A tryptophan on one helix of the target, a YqcC-like domain-containing protein from Pseudomonadota, lay at the heart of the site examined here. It was flanked by a loop containing glycine and proline and by a helical stretch bearing a glutamine and an aspartate. The binder was a nanobody that covered this surface with its three complementarity-determining regions (CDRs) and several aromatic framework residues.

Target sequence: MDNQHMFQLMRELEQEMRTLGLWSGMPPSAEAMSSVMPFMYDTLRFHEWLQWVFVPRTQALMDAGRPLPGNCHIHPLAEHELARLDLESGKLLEIILRIDNTMNMDHEDQTE

Starting nanobody: EVQLVESGGGLVQAGGSLRLSCVASGITIGSSLLAWYRQPPGNERDWVATIDRGTTNYADSVKGRFTVSRDNAKNTLYLQMNSLEPEDTATYYCWDLTHNIWGQGTLVTVSS

Computed backbone of the complex, before any changes:
Amino acid sequence: MDNQHMFQLMRELEQEMRTLGLWSGMPPSAEAMSSVMPFMYDTLRFHEWLQWVFVPRTQALMDAGRPLPGNCHIHPLAEHELARLDLESGKLLEIILRIDNTMNMDHEDQTE
Amino acid sequence: EVQLVESGGGLVQAGGSLRLSCVASGITIGSSLLAWYRQPPGNERDWVATIDRGTTNYADSVKGRFTVSRDNAKNTLYLQMNSLEPEDTATYYCWDLTHNIWGQGTLVTVSS
């Protein structure tokens, strides 16, 4: 499987998060990273989940040649959570929508 | 078996240097998001440094004295610690945040 498009989306995601001031060098606590809730919503802010969970795990799957998960609906959550920040998040939301679409197309190809 | 094993700790005089190693087995850490943490006696684990591919970040207390690096051929994470101070005394842990795996720790004692 050629994951070059998803690798590029991960780079675009990181770059836009850095531009908006949402990318940090200090990781969450061990307790926060142990959450079992969807998106770790009880311990992480949405952009922290993107940086410290979503991006690294997606890149690790691609590096290992493992299939990416389907049924990816990050964009509706992103719209809700980023609207609460005083930021111009339109470009970030566009990138996230492309990630959802790419993830769901690749998964459907592999489940059949 | 997947594990991270730290080594290189010991007793050192203030002003001295140590190099810690964290060897991974059962997983490849070359693209992982990796970190060093330390736990001073009687305290919680504190973040020391993070390496994400080629980008490194450091806690303010260790900037300029500590260097994190990785050798993908040896599947090993390193922490070079220079100009050690008694306040650096702690058990040092490596953490693969991508896979959420910790090592067992290596003790560093800095005497004055």

All structures were computed, and each verdict rested on a prediction of the interface, not on a measured affinity. Residues were numbered sequentially along each chain, without an antibody numbering scheme. Each mutant was made from, and compared with, the best design so far, termed the parent sequence.

The first mutant combined p.Ser31Ala, p.Asn57Arg and p.Asn100Arg, one in each CDR, and was a far poorer predicted binder. In the parent sequence, Ser31 hydrogen-bonded to target Asp63, Asn57 rested against target Gly25, and Asn100 grazed target Met33 and Ser34. The mutant could not be placed reliably on the target. Two long, cationic side chains may have been hard to accommodate, but no single replacement could be blamed.

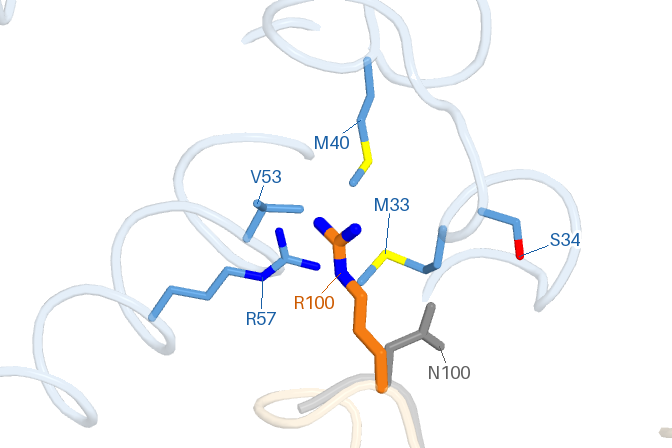
The p.Asn100Arg replacement laid onto the parent pose, with the old side chain in gray, the new one in orange, and target Met33, Ser34 and Arg57 among the residues in blue. Dashes in these pictures mark polar contacts in a single prediction; some don't hold up in repeat predictions, and the text doesn't count them.

In CDR2, p.Arg53Trp was predicted to diminish binding. The arginine had formed a salt bridge with target Asp63, whereas the tryptophan found no lasting partner. A charge pair had apparently been surrendered with no packing in return.

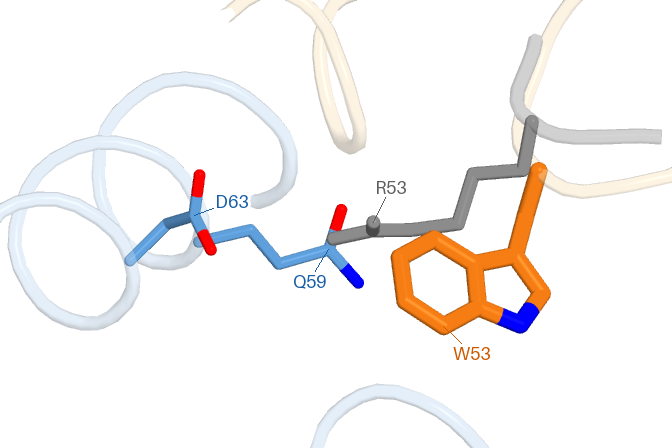
Binder p.Arg53Trp beside target Gln59 and Asp63.

With p.Leu33Trp in CDR1, computed binding went up sharply. The leucine had touched only target Trp52 and Pro56. The tryptophan kept both, extended to target Trp23, Gln51 and Val55, and hydrogen-bonded to target Gln59. Its broad indole ring probably covered a largely nonpolar patch that leucine was too small to fill. This mutant became the parent sequence.

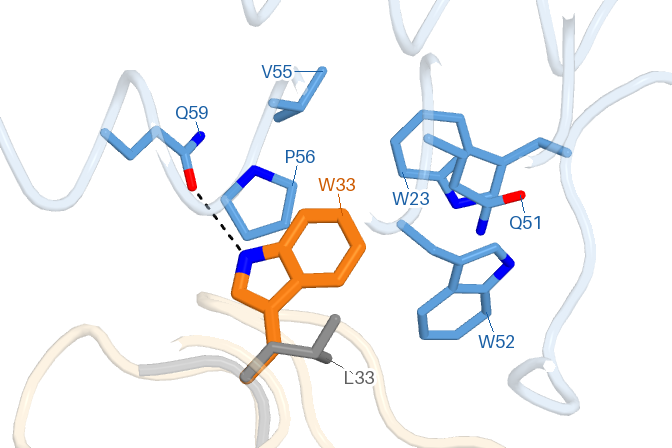
Binder p.Leu33Trp among target Trp23, Gln51, Trp52, Val55, Pro56 and Gln59.

Together, p.Thr50Ala and p.Arg53Gly in CDR2 and p.Thr98Asp in CDR3 were predicted to diminish binding greatly. Binder Thr50 had hydrogen-bonded to the backbone of target Gly25 and leaned on target Trp52, Arg53 had engaged target Gln59 and Asp63, and Thr98 had lain against target Pro56. No dependable model of the mutant complex emerged. Removing two polar interactions and putting a charge beside a proline ring were both plausible costs, although they could not be separated.

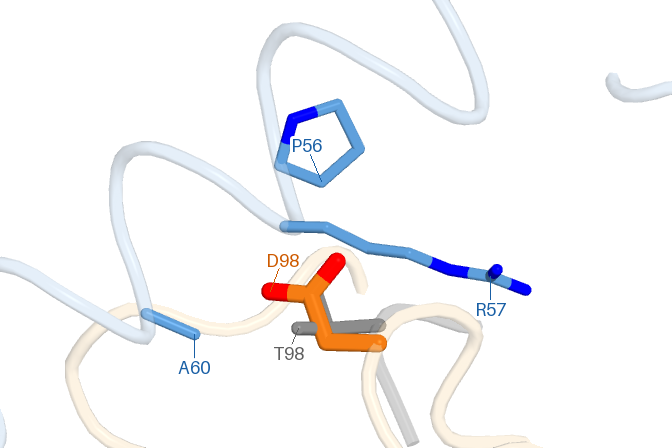
Binder p.Thr98Asp laid onto the parent pose, near target Pro56, Arg57 and Ala60.

Computed binding went down steeply with the single CDR3 replacement p.Asn100Thr. The asparagine had only brushed target Met33 and Ser34, yet the mutant had no well-defined binding orientation. Such light contacts did not explain so large an effect; one possibility was that the β-branched threonine disturbed the shape of the loop.

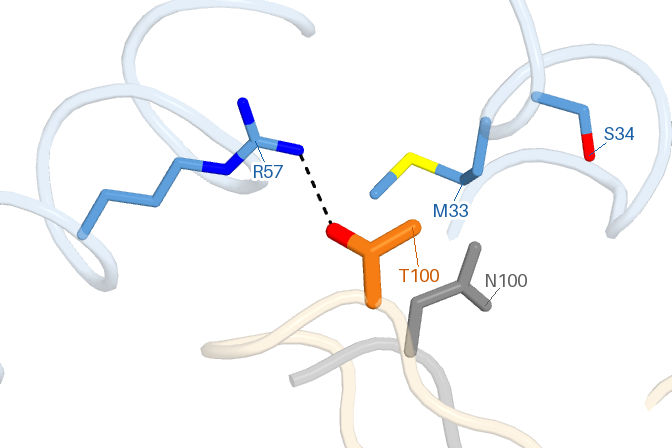
Binder p.Asn100Thr with target Met33, Ser34 and Arg57.

The CDR2 mutant carrying p.Asp52Gln, p.Arg53Asn and p.Asn57Asp was a better predicted binder. Binder Asp52 had sat close to the like charge of target Glu14. The neutral glutamine instead packed against target Trp23 and Trp52 and hydrogen-bonded to target Gln51 and the backbone of target Ser24. Binder Asn53 gave up the salt bridge and only skimmed target Glu14 and Gln59, while Asp57 stayed on target Gly25. Elsewhere, binder Asn100 gained a hydrogen bond to the backbone of target Met33, and framework Tyr37 lost its packing against target Pro27. Exchanging repulsion for hydrogen bonds at binder position 52 was a plausible source of the gain, though it was not isolated. All three replacements were carried forward.

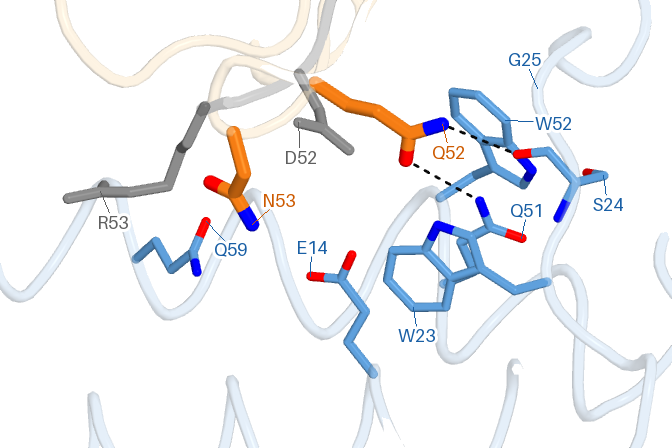
Binder p.Asp52Gln and p.Arg53Asn with target Glu14, Trp23, Ser24, Gln51, Trp52 and Gln59.

The reversion p.Asp57Asn left computed binding about the same. Both side chains lay against target Gly25, which suggested that the charge mattered little and that the preceding gain arose at binder position 52, 53 or both. The parent sequence kept Asp57.

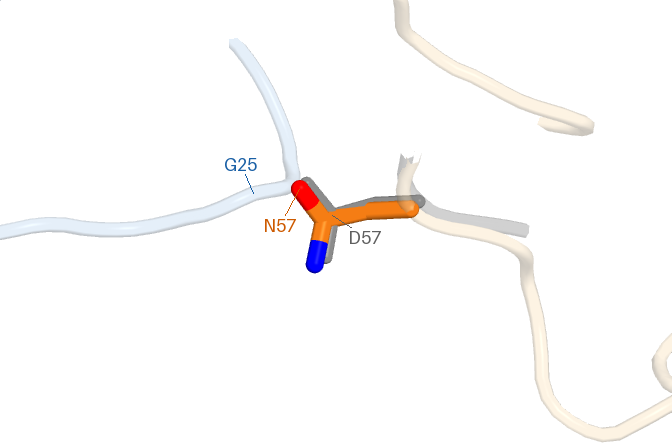
Binder p.Asp57Asn next to target Gly25.

Shortening a CDR3 side chain through p.Asn100Ala gave a poorer predicted binder. Alanine lost the hydrogen bond to the backbone of target Met33 and made no persistent contact of its own. Binder Tyr37 regained its packing against target Pro27, but this apparently did not make up for the missing amide.

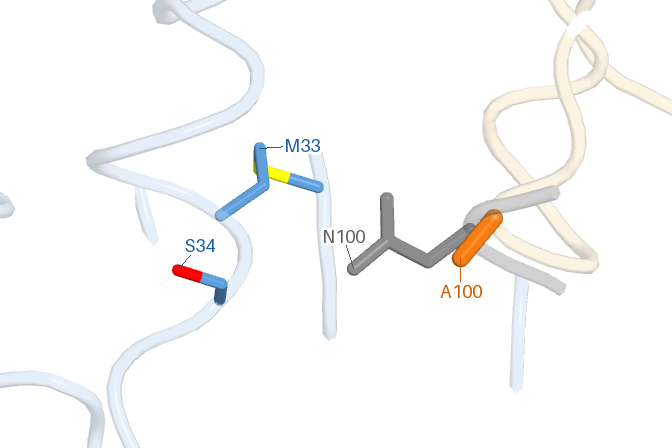
Binder p.Asn100Ala near target Met33 and Ser34.

In CDR1, p.Ser31Thr had no appreciable effect on predicted binding and was not retained. Threonine preserved the hydroxyl group and, like serine, touched and hydrogen-bonded to target Asp63. Its extra methyl group found no new partner.

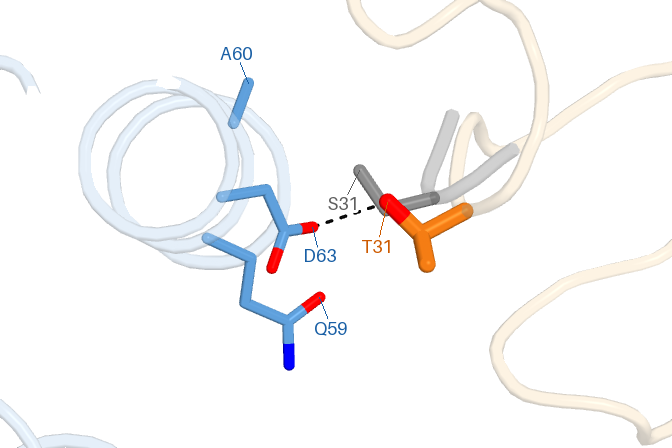
Binder p.Ser31Thr with target Gln59, Ala60 and Asp63.

At the same position, p.Ser31Asn produced a comparable predicted binder, and Ser31 stayed. The amide maintained both the packing and the hydrogen bond with target Asp63. Binder Asn100 lost its bond to the backbone of target Met33 without evident penalty, so that bond alone probably did not account for the value of Asn100.

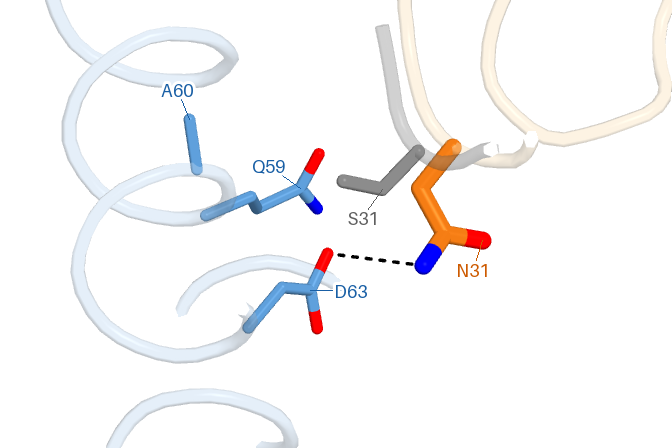
Binder p.Ser31Asn alongside target Gln59, Ala60 and Asp63.

Computed binding held level with p.Asp57Ser in CDR2, and the parent sequence was unchanged. The small, neutral serine met target Gly25 as aspartate had. Because glycine offers only backbone, this contact may have placed few demands on the side chain opposite.

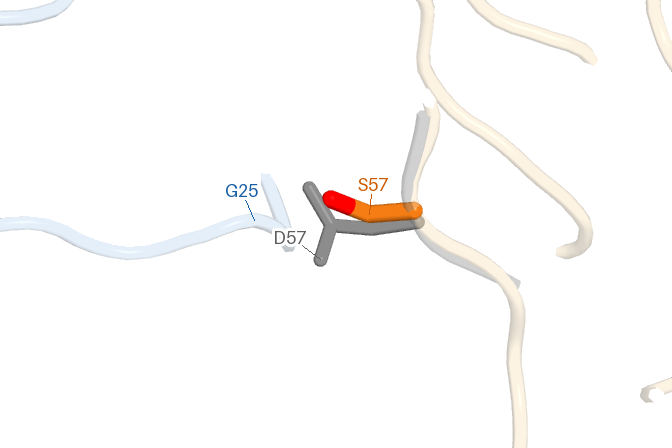
Binder p.Asp57Ser beside target Gly25.

Pairing p.Trp33Leu with p.Gln52Trp, which in effect moved a tryptophan from CDR1 to CDR2, was predicted to diminish binding. Binder Leu33 again reached only target Trp52 and Pro56. The new tryptophan packed against target Val55, Pro56 and Gln59 and hydrogen-bonded to target Glu14, but the glutamine's bonds to target Ser24 and Gln51 were gone, and neither position touched target Trp23. An indole supplied from CDR2 thus seemed an incomplete substitute for the original pair.

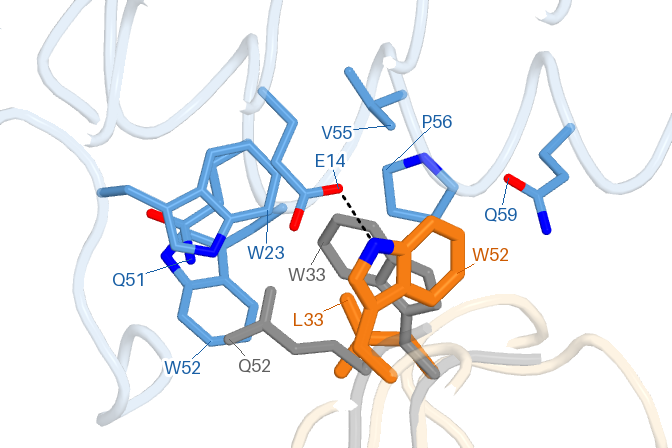
Binder p.Gln52Trp and p.Trp33Leu among target Glu14, Trp23, Gln51, Trp52, Val55, Pro56 and Gln59.

Pairing p.Gly54Asp in CDR2 with p.Leu97Ile in CDR3 was predicted to boost binding. Neither glycine nor aspartate at binder position 54 made a stable contact with the target. Isoleucine, like leucine, lay against the nonpolar rings of target Pro27 and Trp52, and binder Tyr37 recovered its packing against that proline. A closer hydrophobic fit or a less flexible CDR2 could have contributed, but the contacts did not settle the matter. Both replacements entered the parent sequence.

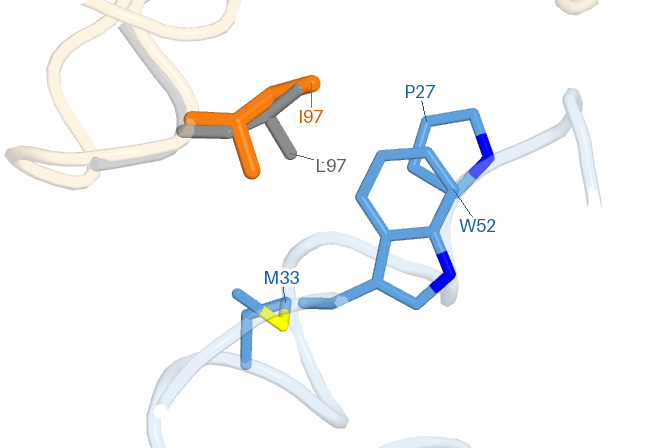
Binder p.Leu97Ile with target Pro27, Met33 and Trp52.

The mutant bearing p.Ser31His and p.Thr50Leu was a much poorer predicted binder. Histidine still touched target Asp63 but no longer hydrogen-bonded to it. Leucine packed against target Gly25 and Trp52, yet lacked the hydroxyl with which threonine had engaged the glycine backbone. A hydrogen bond from binder Trp33 to target Gln59, by now absent from the parent sequence, reappeared but apparently could not offset these polar losses.

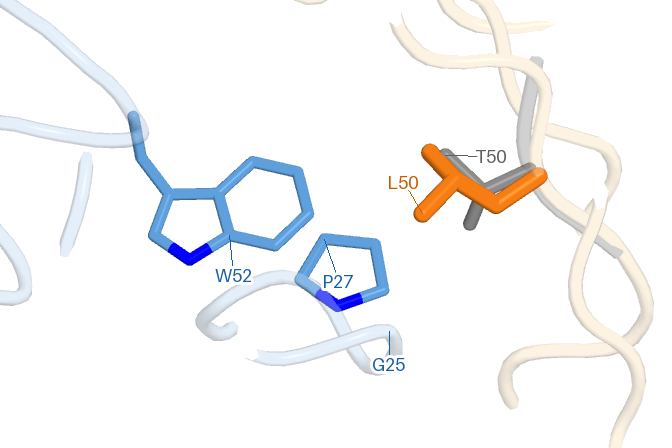
Binder p.Thr50Leu near target Gly25, Pro27 and Trp52.

Introducing a hydrophobic side chain through p.Asp57Val made little difference to computed binding, and the replacement was not adopted. Valine also rested on target Gly25, extending the range of chemistry tolerated there. Binder Trp33 picked up the bond to target Gln59, while binder Gln52 lost its packing against target Trp52.

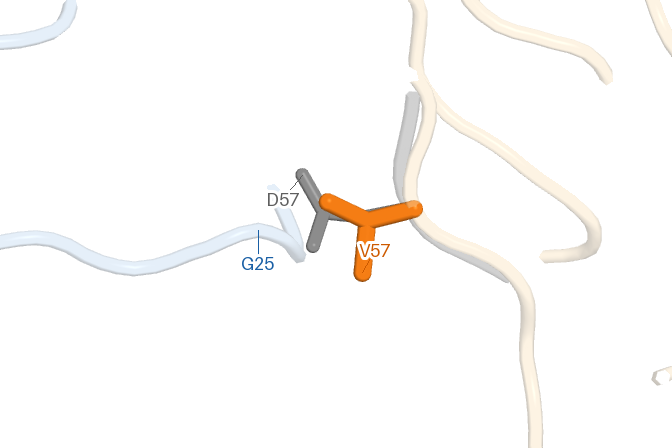
Binder p.Asp57Val alongside target Gly25.

When p.Thr50Ile was made alone, computed binding went down markedly. Isoleucine shared threonine's β-branching and packed against target Pro27 and Trp52, but the hydrogen bond to the backbone of target Gly25 was lost. Binder Trp33 again bonded to target Gln59, to no avail. Taken with the leucine mutant, this implied that the position needed a hydroxyl, a small volume, or both.

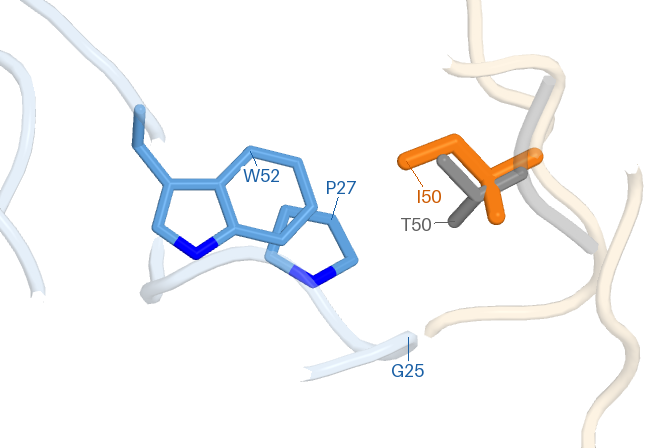
Binder p.Thr50Ile with target Gly25, Pro27 and Trp52.

The replacement p.Ser31Ala was predicted neither to boost nor to diminish binding noticeably, so serine remained. Alanine stayed in contact with target Asp63 without a hydrogen bond. That bond therefore appeared dispensable, which pointed to the arginines as the likelier trouble in the first mutant, although the parent sequence had since changed.

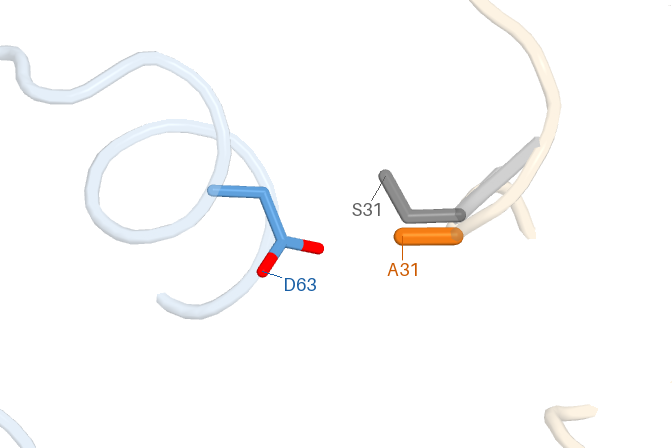
Binder p.Ser31Ala next to target Asp63.

Combining p.Ser31Met, p.Thr50Phe and p.Asn100Phe yielded a far poorer predicted binder. The three original side chains had hydrogen-bonded to the target at Asp63, the Gly25 backbone and Ser34, respectively. With bulky nonpolar groups in their place, no trustworthy arrangement of the complex was found. The result agreed with the earlier sensitivity of binder positions 50 and 100, without showing how much each contributed.

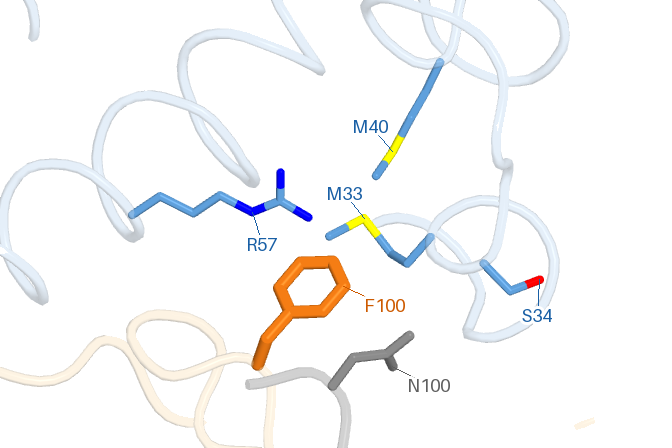
Binder p.Asn100Phe with target Met33, Ser34, Met40 and Arg57.

The best design overall carried p.Leu33Trp, p.Asp52Gln, p.Arg53Asn, p.Gly54Asp, p.Asn57Asp and p.Leu97Ile. It was a far better predicted binder than the starting nanobody, and its interface was modelled with confidence.

Final nanobody: EVQLVESGGGLVQAGGSLRLSCVASGITIGSSWLAWYRQPPGNERDWVATIQNDTTDYADSVKGRFTVSRDNAKNTLYLQMNSLEPEDTATYYCWDITHNIWGQGTLVTVSS

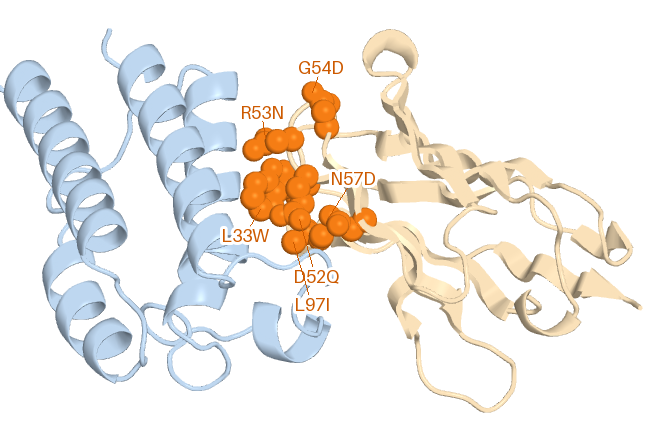
The whole final complex, with the target in pale blue, the binder in pale orange, and the side chains that differ from the start as orange spheres.

The predictions favored a binder that surrounded target Trp52 with close packing and hydrogen-bonded to the backbone of the neighboring loop. The clearest gain came from a large aromatic residue at binder position 33, where tryptophan spanned target Trp23, Gln51, Trp52, Val55 and Pro56. Around it, the preferred design placed the small hydroxyl-bearing Thr50 against target Gly25, the neutral amide of Gln52 against target Ser24 and Gln51, and the aliphatic Ile97 against target Pro27 and Trp52, although the last two were introduced only alongside other replacements. Asparagine was preferred to every alternative tried at binder position 100. Binder Tyr37, Trp47, Trp95 and Trp102 together covered target Gly25 to Pro27, Ala30 and Met33, but were never varied, and Thr98, beside target Pro56 and Arg57, was never varied alone.

Binder positions 31 and 57 accepted several small or medium side chains, and the salt bridge from position 53 could be given up within a remodelled CDR2, where Asn53 ultimately hydrogen-bonded to target Gln59. The predictions argued against larger hydrophobic residues at binder position 50, replacement of Asn100, tryptophan in place of Arg53, moving the tryptophan from position 33 to 52 and, more tentatively, an acidic side chain at binder position 52 near target Glu14. Added bulk was favored where it met more nonpolar surface, and generally disfavored where it displaced a polar interaction.